# Fitting an antibody to a gelsolin-like domain

This site asks a binder to solve several chemical problems at once. Its strands present greasy side chains that need covering and backbone groups that need hydrogen-bond partners, while a helical stretch alongside carries long, charged arginines. The target is a gelsolin-like domain-containing protein from Peronosporaceae, and the binder is an antibody Fv. Every effect on binding is judged from computed structures of the complex and their computed interface quality, and none is measured.

Target sequence: MATQGLRIIDLPGALLDQSYVVQIWLLNNCIFVWMGSGADKPRLGSLSTAIATRYSPMPLITSIVGAPEMEEQQIAQRLARRTGRQCFVSCQLPDH

Starting antibody: VH: QVQLQESGPGLVKPSETLSLTCTVSGFPVNLNALHWVRQAPGKGLEWLGVIALAGLTHYNTPFTSRLTISVDTSKNQFSLKLSSVTAADTAVYYCARQEDSYLDHWGQGTLVTVSS VL: EIVLTQSPDFQSVTPKEKVTITCRASQSVGSKLHWYQQKPDQSPKLLIKHASTLESGIPSRFSGSGSGTDFTLTINSLEAEDAATYYCQQSNSLPFTFGQGTKLEIK

In silico complex, binder last:
């Protein structure tokens, strides 16, 4: 197989006195991004998706799981525009 | 083959903006996490910042007011702009690609000298 | 934020001998500690990832160990081509940080 199918990019961070993690999964046709506290066990919580189309300058957004947070959906939309891929974003960080 | 190559002026005057470009091949620039690292002559490696997915950025604390990293997807390039440079900014500048949480591919480096 | 301190800063070594370089983190980085080799006038080259995993194409005389705050890079039976500066790098938190470097020379 010339393509591995999955690449993981692990970007750490810090919020207040707790570490947080941005984990990026690069799949064949889409991208998954999880943002959460490194101090707690990872939770999905909520999940939003966005996809860019040729028929609209703004990517289409849909909430898949949980109550969508505005920041989560905006991140998904921005990344879908920048990458040209469908992006799935779960943001489990406090609003900042 | 994965390749990264830095380019830009080798000499920059104090107080001006240092501008560098990293041209990448073998992977799309907007589907990766890409870093800038520098090394002053005879000194160690200093991490400057990262841009991931052409939109997620983080800059090292001393540089937050002076550093911008951006992506040009159409040219498969990402760039560094460092404003208000001084002699302390003289260094070899490297671009690098992240895999997992380490930097597995590096450019050859380009020396930038800040001098009148 | 996380300071990495390497020891020694400099070492002159006879070929075929064992070399040990240490890296101490100011706080735990788990196993998110990586080692790079930089030969003169070259860019850094990844040697060891996640404390102990050898990068593809790196000779088996290189090995790494440790977790938390104390890490070791070992070169078993040093070769002349191993003359270089070695850096540890942590990826537990941003900013990524590097140790100050350990320069190895061949006697």
């Amino acid at each position: 197989m010339a393509t591995q199918g999955l690449r993981i990019i692990d970007l750490p961070g810090a919020l207040l006195d707790q570490s947080y993690v941005v984990q990026i999964w690069l799949l064949n046709n889409c991208i998954f991004v999880w943002m959460g506290s490194g101090a707690d066990k990872p939770r999905l919580g909520s999940l939003s998706t966005a996809i860019a189309t040729r028929y609209s300058p703004m990517p289409l957004i849909t909430s898949i799981v949980g109550a969508p947070e505005m920041e989560e959906q905006q991140i998904a939309q921005r990344l879908a525009r920048r990458t040209g891929r469908q992006c799935f974003v779960s943001c489990q960080l406090p609003d900042h | 083959q994965v390749q990264l190559q830095e380019s830009g002026p080798g000499l920059v005057k104090p107080s001006e903006t240092l501008s560098l470009t990293c041209t990448v091949s073998g992977f799309p620039v907007n589907l990766n996490a890409l870093h800038w690292v520098r090394q002053a002559p005879g000194k160690g490696l200093e991490w400057l910042g990262v841009i991931a997915l052409a939109g997620l950025t983080h800059y090292n604390t001393p540089f937050t007011s002076r550093l911008t990293i951006s992506v040009d997807t159409s040219k498969n390039q990402f760039s560094l702009k460092l404003s208000s440079v001084t002699a302390a900014d003289t260094a070899v500048y490297y671009c690098a690609r992240q895999e997992d949480s380490y930097l597995d591919h590096w450019g050859q480096g380009t020396l930038v000298t800040v001098s009148s | 934020e996380i300071v990495l301190t390497q020891s020694p800063d400099f070492q002159s070594v006879t070929p075929k001998e064992k070399v040990t370089i240490t890296c101490r983190a100011s706080q735990s980085v788990g196993s998110k500690l990586h080692w790079y080799q930089q030969k003169p006038d070259q860019s850094p080259k990844l040697l060891i990832k996640h404390a102990s995993t050898l990068e593809s194409g790196i000779p088996s005389r290189f090995s790494g160990s440790g977790s938390g705050t104390d890490f070791t890079l070992t070169i078993n039976s040093l070769e002349a081509e191993d003359a270089a500066t070695y850096y540890c790098q942590q990826s537990n938190s941003l900013p990524f940080t590097f140790g100050q470097g350990t320069k190895l020379e061949i006697k």

Numbering is sequential along each chain and follows no antibody scheme. Binder residues are marked heavy or light, and all others belong to the target. Each variant is made from the template, meaning the best design so far.

## Variant 1: heavy Leu53

We begin with heavy leucine 53 to methionine, in CDR-H2. The leucine nestles among the target's Ile24, Ile31, Leu79 and Thr83. The methionine variant is predicted to underperform the template, so leucine stays.

Methionine keeps Ile24 and Ile31 and reaches Leu26, but lets go of Leu79 and Thr83. Heavy Val50 also loses Leu11, and heavy Leu56 loses Leu79. An unbranched, flexible chain probably bridges the strands and helix less well.

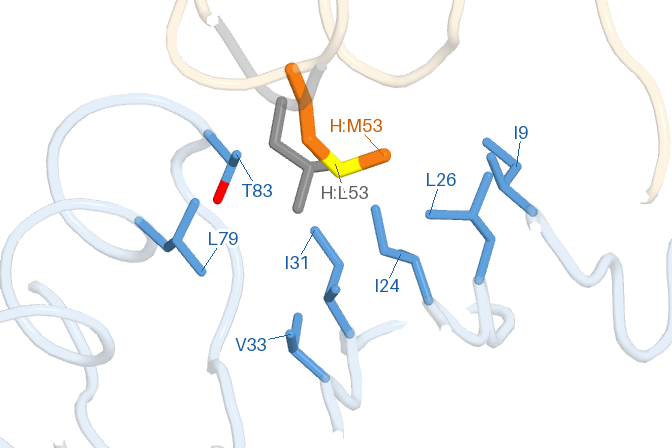
Heavy leucine 53 (gray) to methionine (orange), with target residues including Ile24, Leu26, Ile31, Leu79 and Thr83 in blue. Only one of the repeated predictions is pictured each time, with dashes for its possible hydrogen bonds; the text goes by what most predictions agree on, which may be fewer bonds.

## Variant 2: heavy Val50

Heavy valine 50 to tyrosine changes a CDR-H2 residue that rests against the target's Leu11. If I had to sum up the prediction in a word, it would be better. This becomes the template.

Tyrosine still covers Leu11 and adds a hydrogen bond to the backbone of Pro12. The likely advantage is that its ring preserves the nonpolar contact while carrying a hydroxyl out to the target's main chain.

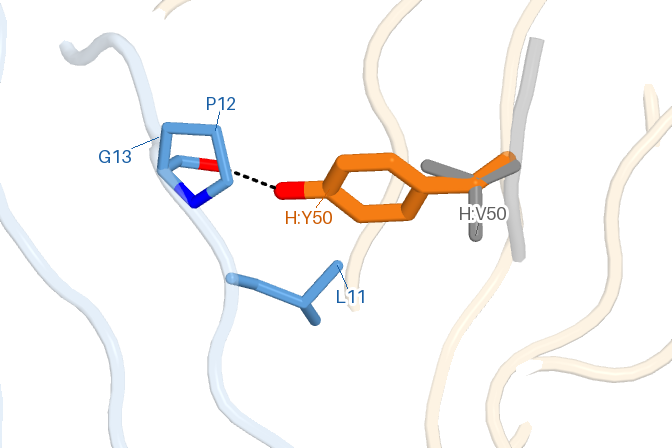
Heavy valine 50 to tyrosine, beside target Leu11, Pro12 and Gly13.

## Variant 3: light Leu94

In CDR-L3, light leucine 94 to methionine replaces a side chain lying on Pro12 and Gly13. The modelled interface is plausibly as stable as before, and the template is unchanged.

Methionine touches only Pro12. Losing Gly13 without evident cost suggests some latitude in how this patch is covered.

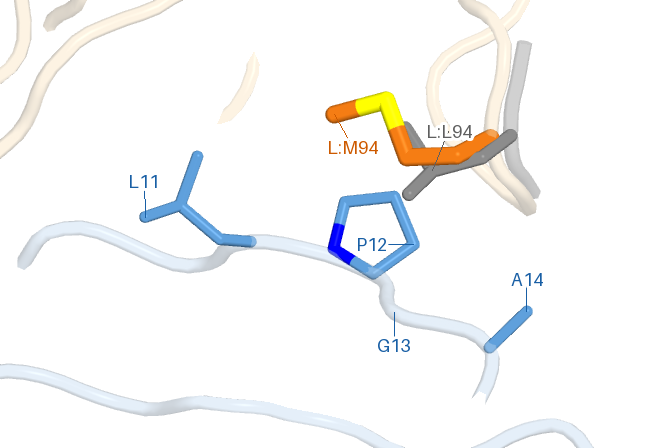
Light leucine 94 to methionine, with target Leu11 through Ala14.

## Variant 4: light Asn92

Light asparagine 92 to phenylalanine, also in CDR-L3, alters a residue that only grazes Pro12. This binder is expected to match the template, which keeps its asparagine.

The ring makes equally marginal contact with Pro12. The position seems too peripheral for added hydrophobic bulk to find much to bury against.

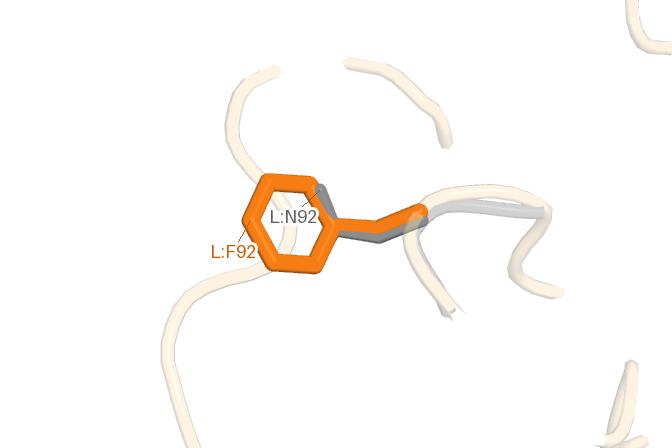
Light asparagine 92 to phenylalanine, with no target residue near enough to be drawn.

## Variant 5: heavy His35

Heavy histidine 35 to leucine removes a ring that just brushes Leu11. In a word, the computed result is worse, and histidine stays.

Leucine finds no consistent contact with the target. Heavy Gln98 comes away from Ile9 and Leu11, although the backbone of heavy Gly55 gains a hydrogen bond to Arg78. I suspect the flat histidine ring supports neighbouring binder residues in a way leucine cannot.

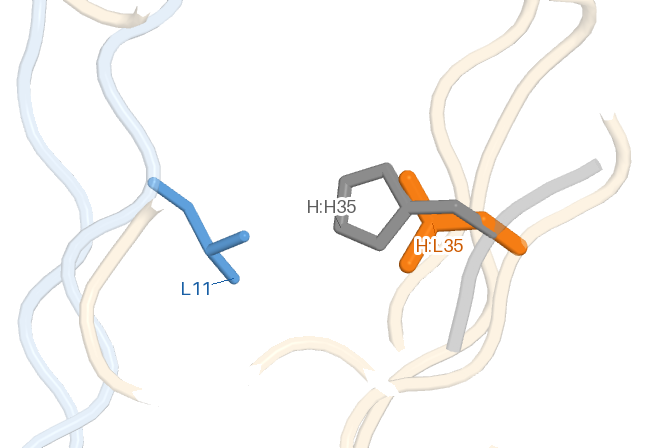
Heavy histidine 35 to leucine, near target Leu11.

## Variant 6: heavy His58

Heavy histidine 58 to glutamine changes a CDR-H2 residue that leans on Ala14. The predicted interface is plausibly more stable, and glutamine joins heavy Tyr50 in the template.

Glutamine lies against Gly13 and hydrogen-bonds to the Ala14 backbone and to Tyr20. Its flexible amide can donate and accept at once, which probably suits these polar partners well enough to outweigh the contact lost between heavy Gln98 and Ile9.

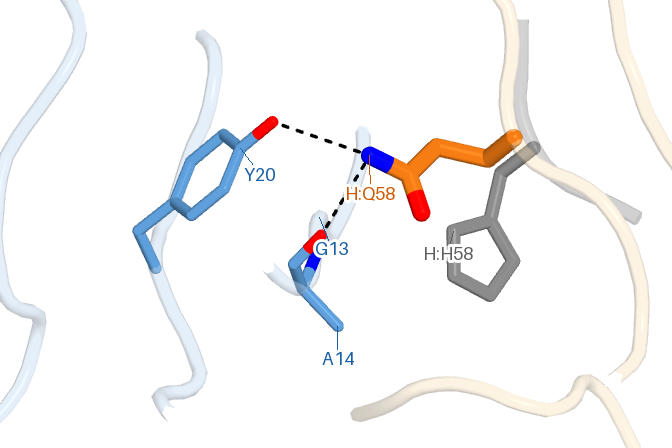
Heavy histidine 58 to glutamine, with target Gly13, Ala14 and Tyr20.

## Variant 7: light Leu94

Light leucine 94 to methionine returns on the updated template, where leucine still covers Pro12 and Gly13. Predicted binding matches that of the template, so the substitution is left behind.

This time methionine holds both residues, and heavy Gln98 regains Ile9. The contacts do not explain why that recovery brings no benefit.

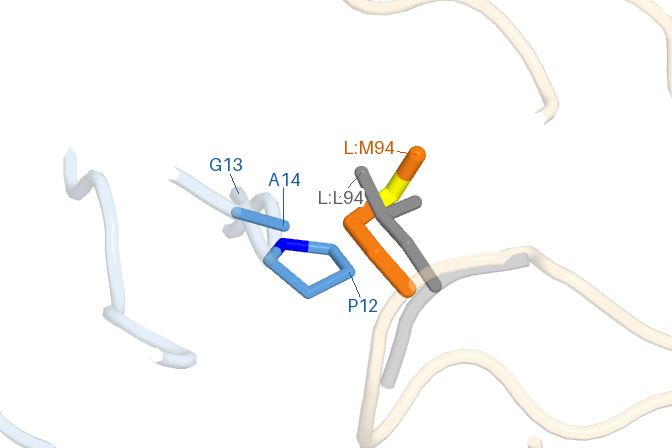
Light leucine 94 to methionine, against target Pro12, Gly13 and Ala14.

## Variant 8: heavy Ala54

Next is heavy alanine 54 to arginine, in CDR-H2. The alanine sits against Arg82 and hydrogen-bonds to it through its own backbone. My short summary of the prediction is far worse, and alanine is retained.

The variant cannot be placed reliably on the target, so there are no new contacts to trust. Crowding and charge repulsion are both reasonable guesses, since a long cation replaces a methyl group right beside a target arginine.

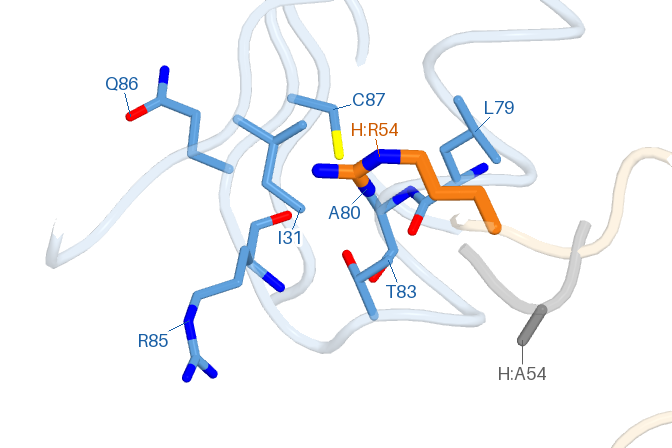
Heavy alanine 54 to arginine, laid onto the template's pose, with target residues including Ile31, Leu79, Thr83 and Arg85.

## Variant 9: heavy Asn32

Heavy asparagine 32 to glutamine lengthens a CDR-H1 side chain that hydrogen-bonds to Arg7. The computed interface is plausibly just as stable, and the template stands.

Glutamine also bonds to Arg7. Both residues offer an amide, and the flexible arginine can presumably accommodate the extra methylene.

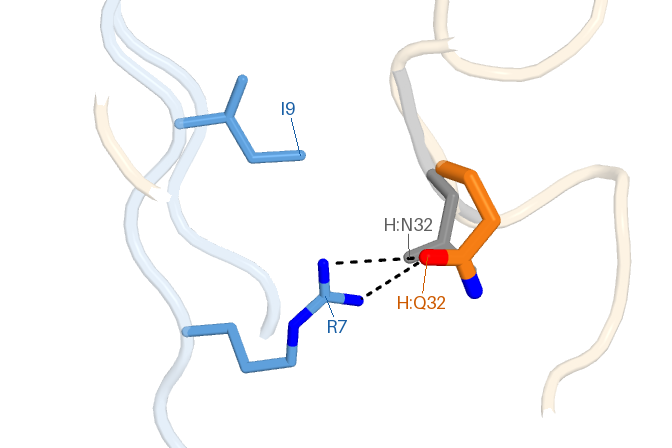
Heavy asparagine 32 to glutamine, with target Arg7 and Ile9.

## Variant 10: heavy Leu53

Heavy leucine 53 to proline revisits the side chain seated among Ile24, Ile31, Leu79 and Thr83. This binder is predicted to fall far short of the template and is dropped.

Proline reaches only Ile24. Heavy Ala54 picks up Leu79, but heavy Leu56 loses Met35 and Leu79, and heavy Gln98 loses Leu11. The short ring probably underfills the hydrophobic patch, and its constraint on the backbone may distort the loop.

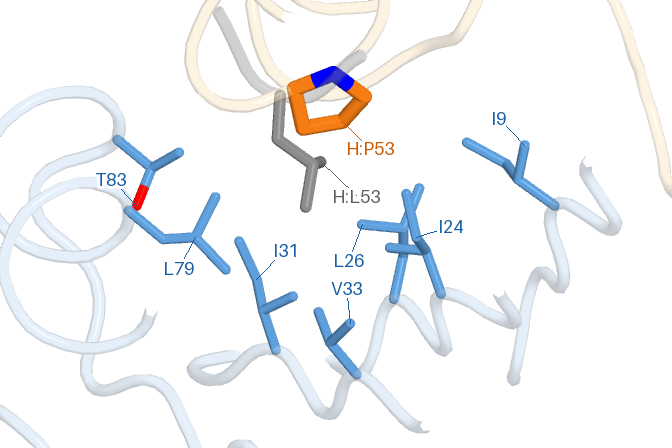
Heavy leucine 53 to proline, among target residues including Ile24, Ile31, Leu79 and Thr83.

## Variant 11: heavy Leu53

Heavy leucine 53 to isoleucine presents an isomer to the same partners, Ile24, Ile31, Leu79 and Thr83. Put briefly, the prediction is much worse, so leucine remains.

Isoleucine retains only Ile24 and Leu79. Heavy Tyr50 loses its bond to the Pro12 backbone, and heavy Leu56 leaves Met35 and Leu79. Branching closer to the main chain may shift how the loop sits. Taken with methionine and proline, this suggests that the patch selects for leucine's particular shape.

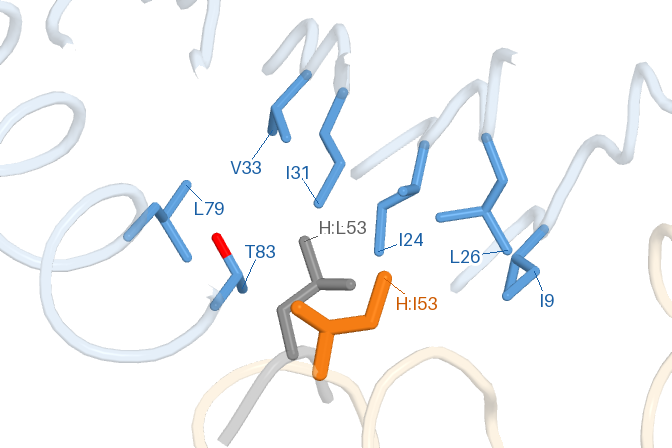
Heavy leucine 53 to isoleucine, among target residues including Ile24, Ile31, Leu79 and Thr83.

## Variant 12: heavy His35

Heavy histidine 35 to phenylalanine changes the residue at the fringe of Leu11. In the model, the interface is plausibly no more or less stable, and the template keeps histidine.

Phenylalanine makes fuller contact with Leu11, to no evident advantage. Since it is tolerated where leucine is not, a flat aromatic ring may be what matters here.

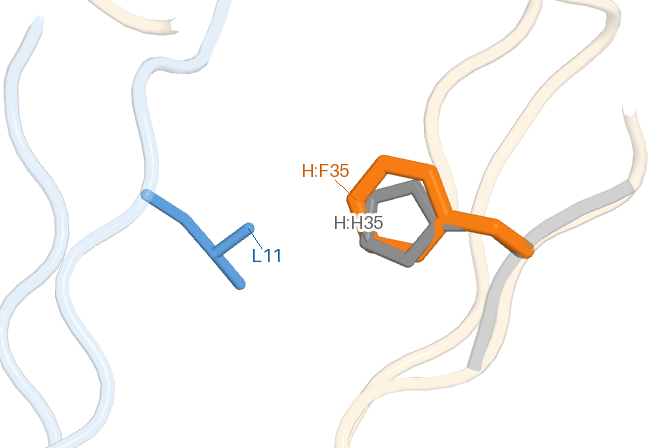
Heavy histidine 35 to phenylalanine, near target Leu11.

## Variant 13: heavy Tyr50

Heavy tyrosine 50 to valine restores the starting residue, replacing a side chain that covers Leu11 and bonds to the Pro12 backbone. The valine binder is expected to underperform the template, so tyrosine stays.

Valine keeps Leu11 but cannot make the hydrogen bond. Heavy Gln58 gains packing against Ala14, and heavy Gln98 trades Leu11 for Ile9. Tyrosine is thus preferred with either histidine or glutamine at heavy position 58, probably for its reach to the backbone.

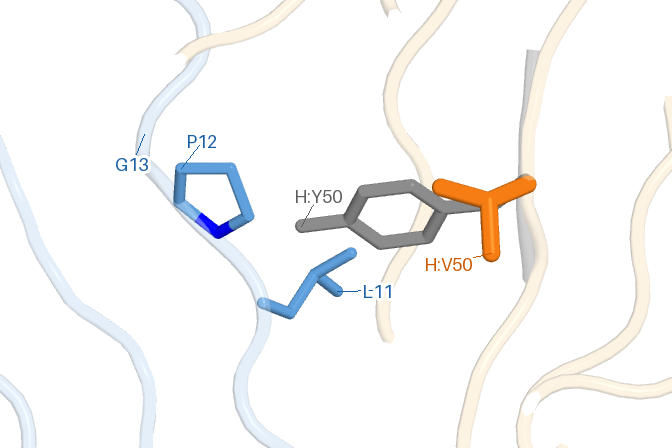
Heavy tyrosine 50 to valine, beside target Leu11, Pro12 and Gly13.

## Variant 14: heavy Leu31

Heavy leucine 31 to tryptophan enlarges a CDR-H1 residue resting on Thr83 and Arg85. The computed verdict, in short, is far worse, and the template is unchanged.

Tryptophan keeps Arg85 but leaves Thr83 for Leu26, Cys30 and Ile31, while heavy Gln98 gains a backbone hydrogen bond to Arg7. Against that, heavy Leu53 loses Thr83, heavy Leu56 loses Met35, and heavy Gln58 loses its bond to Ala14. The bulky indole appears to win its own contacts by unseating CDR-H2.

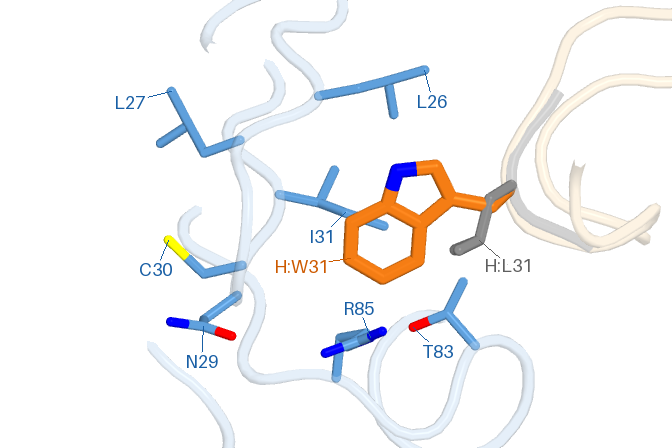
Heavy leucine 31 to tryptophan, with target residues including Leu26, Cys30, Ile31, Thr83 and Arg85.

## Variant 15: heavy Gly55

Heavy glycine 55 to valine adds a side chain in CDR-H2, where the glycine backbone hydrogen-bonds to Arg78. The modelled interface is plausibly more stable afterwards, and this becomes the template.

Valine exchanges that bond for packing against Arg78, Leu79 and Arg82, and the backbone of heavy Val71, in the framework, gains a hydrogen bond to Arg82. Heavy Leu53 gives up Thr83, and heavy Leu56 gives up Leu79. Arginines have nonpolar stems, so a compact hydrophobic group probably buries enough of this helical face to repay those losses.

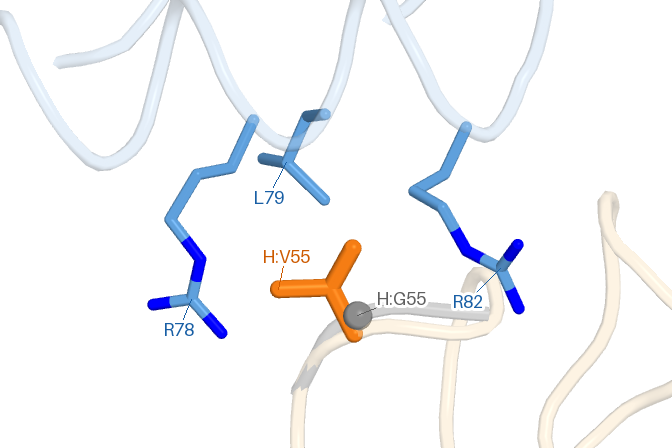
Heavy glycine 55 to valine, against target Arg78, Leu79 and Arg82.

## Variant 16: light Leu94

Light leucine 94 to methionine is now made alongside heavy Val55, with the leucine again touching Pro12 and Gly13. The variant is predicted to bind about as well as the template and is not carried forward.

Methionine keeps both contacts and extends to Ala14. Its footprint varies across templates while the outcome does not, which suggests that either nonpolar side chain serves here.

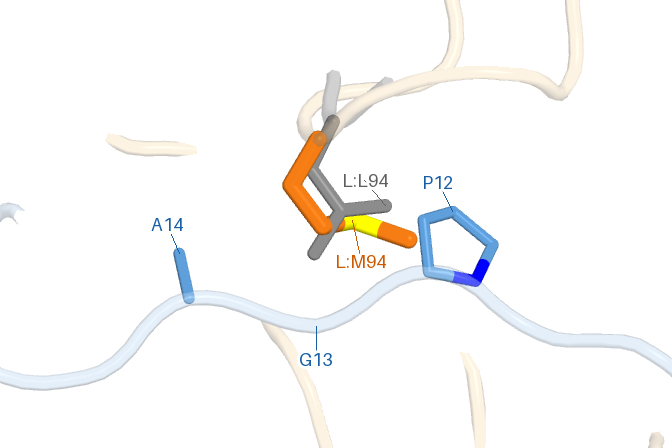
Light leucine 94 to methionine, with target Pro12, Gly13 and Ala14.

## What this target wants

The best design overall is variant 15, which combines heavy valine 50 to tyrosine, heavy histidine 58 to glutamine and heavy glycine 55 to valine. It is predicted to bind far better than the starting antibody, and its interface is modelled with confidence.

Its sequence: VH: QVQLQESGPGLVKPSETLSLTCTVSGFPVNLNALHWVRQAPGKGLEWLGYIALAVLTQYNTPFTSRLTISVDTSKNQFSLKLSSVTAADTAVYYCARQEDSYLDHWGQGTLVTVSS VL: EIVLTQSPDFQSVTPKEKVTITCRASQSVGSKLHWYQQKPDQSPKLLIKHASTLESGIPSRFSGSGSGTDFTLTINSLEAEDAATYYCQQSNSLPFTFGQGTKLEIK

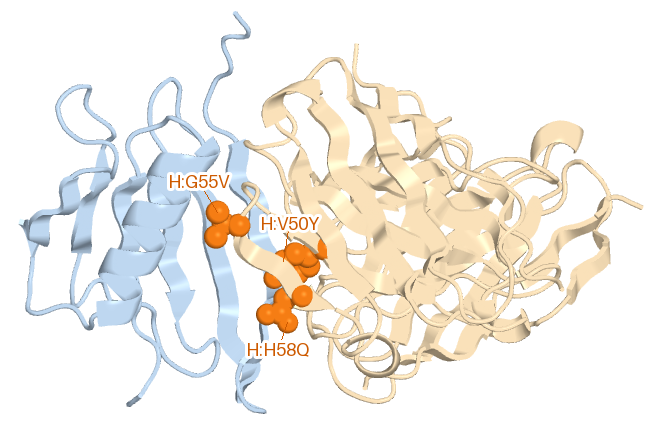
The whole final complex, with the target pale blue, the binder pale orange and the side chains that differ from the start as orange spheres.

The predictions favor a CDR-H2 that fits closely across both strands and helix. That means leucine at heavy 53 for Ile24, Ile31 and Leu79, a small alanine at heavy 54 beside Arg82, and a compact valine at heavy 55 on the helical face. Toward Pro12, Ala14 and Tyr20, they favor side chains that can reach hydrogen-bond partners, namely tyrosine at heavy 50 and glutamine at heavy 58.

Around this core, heavy Asp100 pairs backbone to backbone with Ile8 and Asp10, while salt bridges join heavy Glu99 to Arg7 and light Lys32 to Asp10. These persist from the start, though no variant tests their worth. Heavy 35 appears to need an aromatic ring, heavy 32 accepts either amide, and light 94 takes leucine or methionine.

The predictions argue against reshaping heavy Leu53, even to an isomer, and against arginine at heavy 54 or tryptophan at heavy 31. They favor added contact where it leaves the rest of the interface largely in place.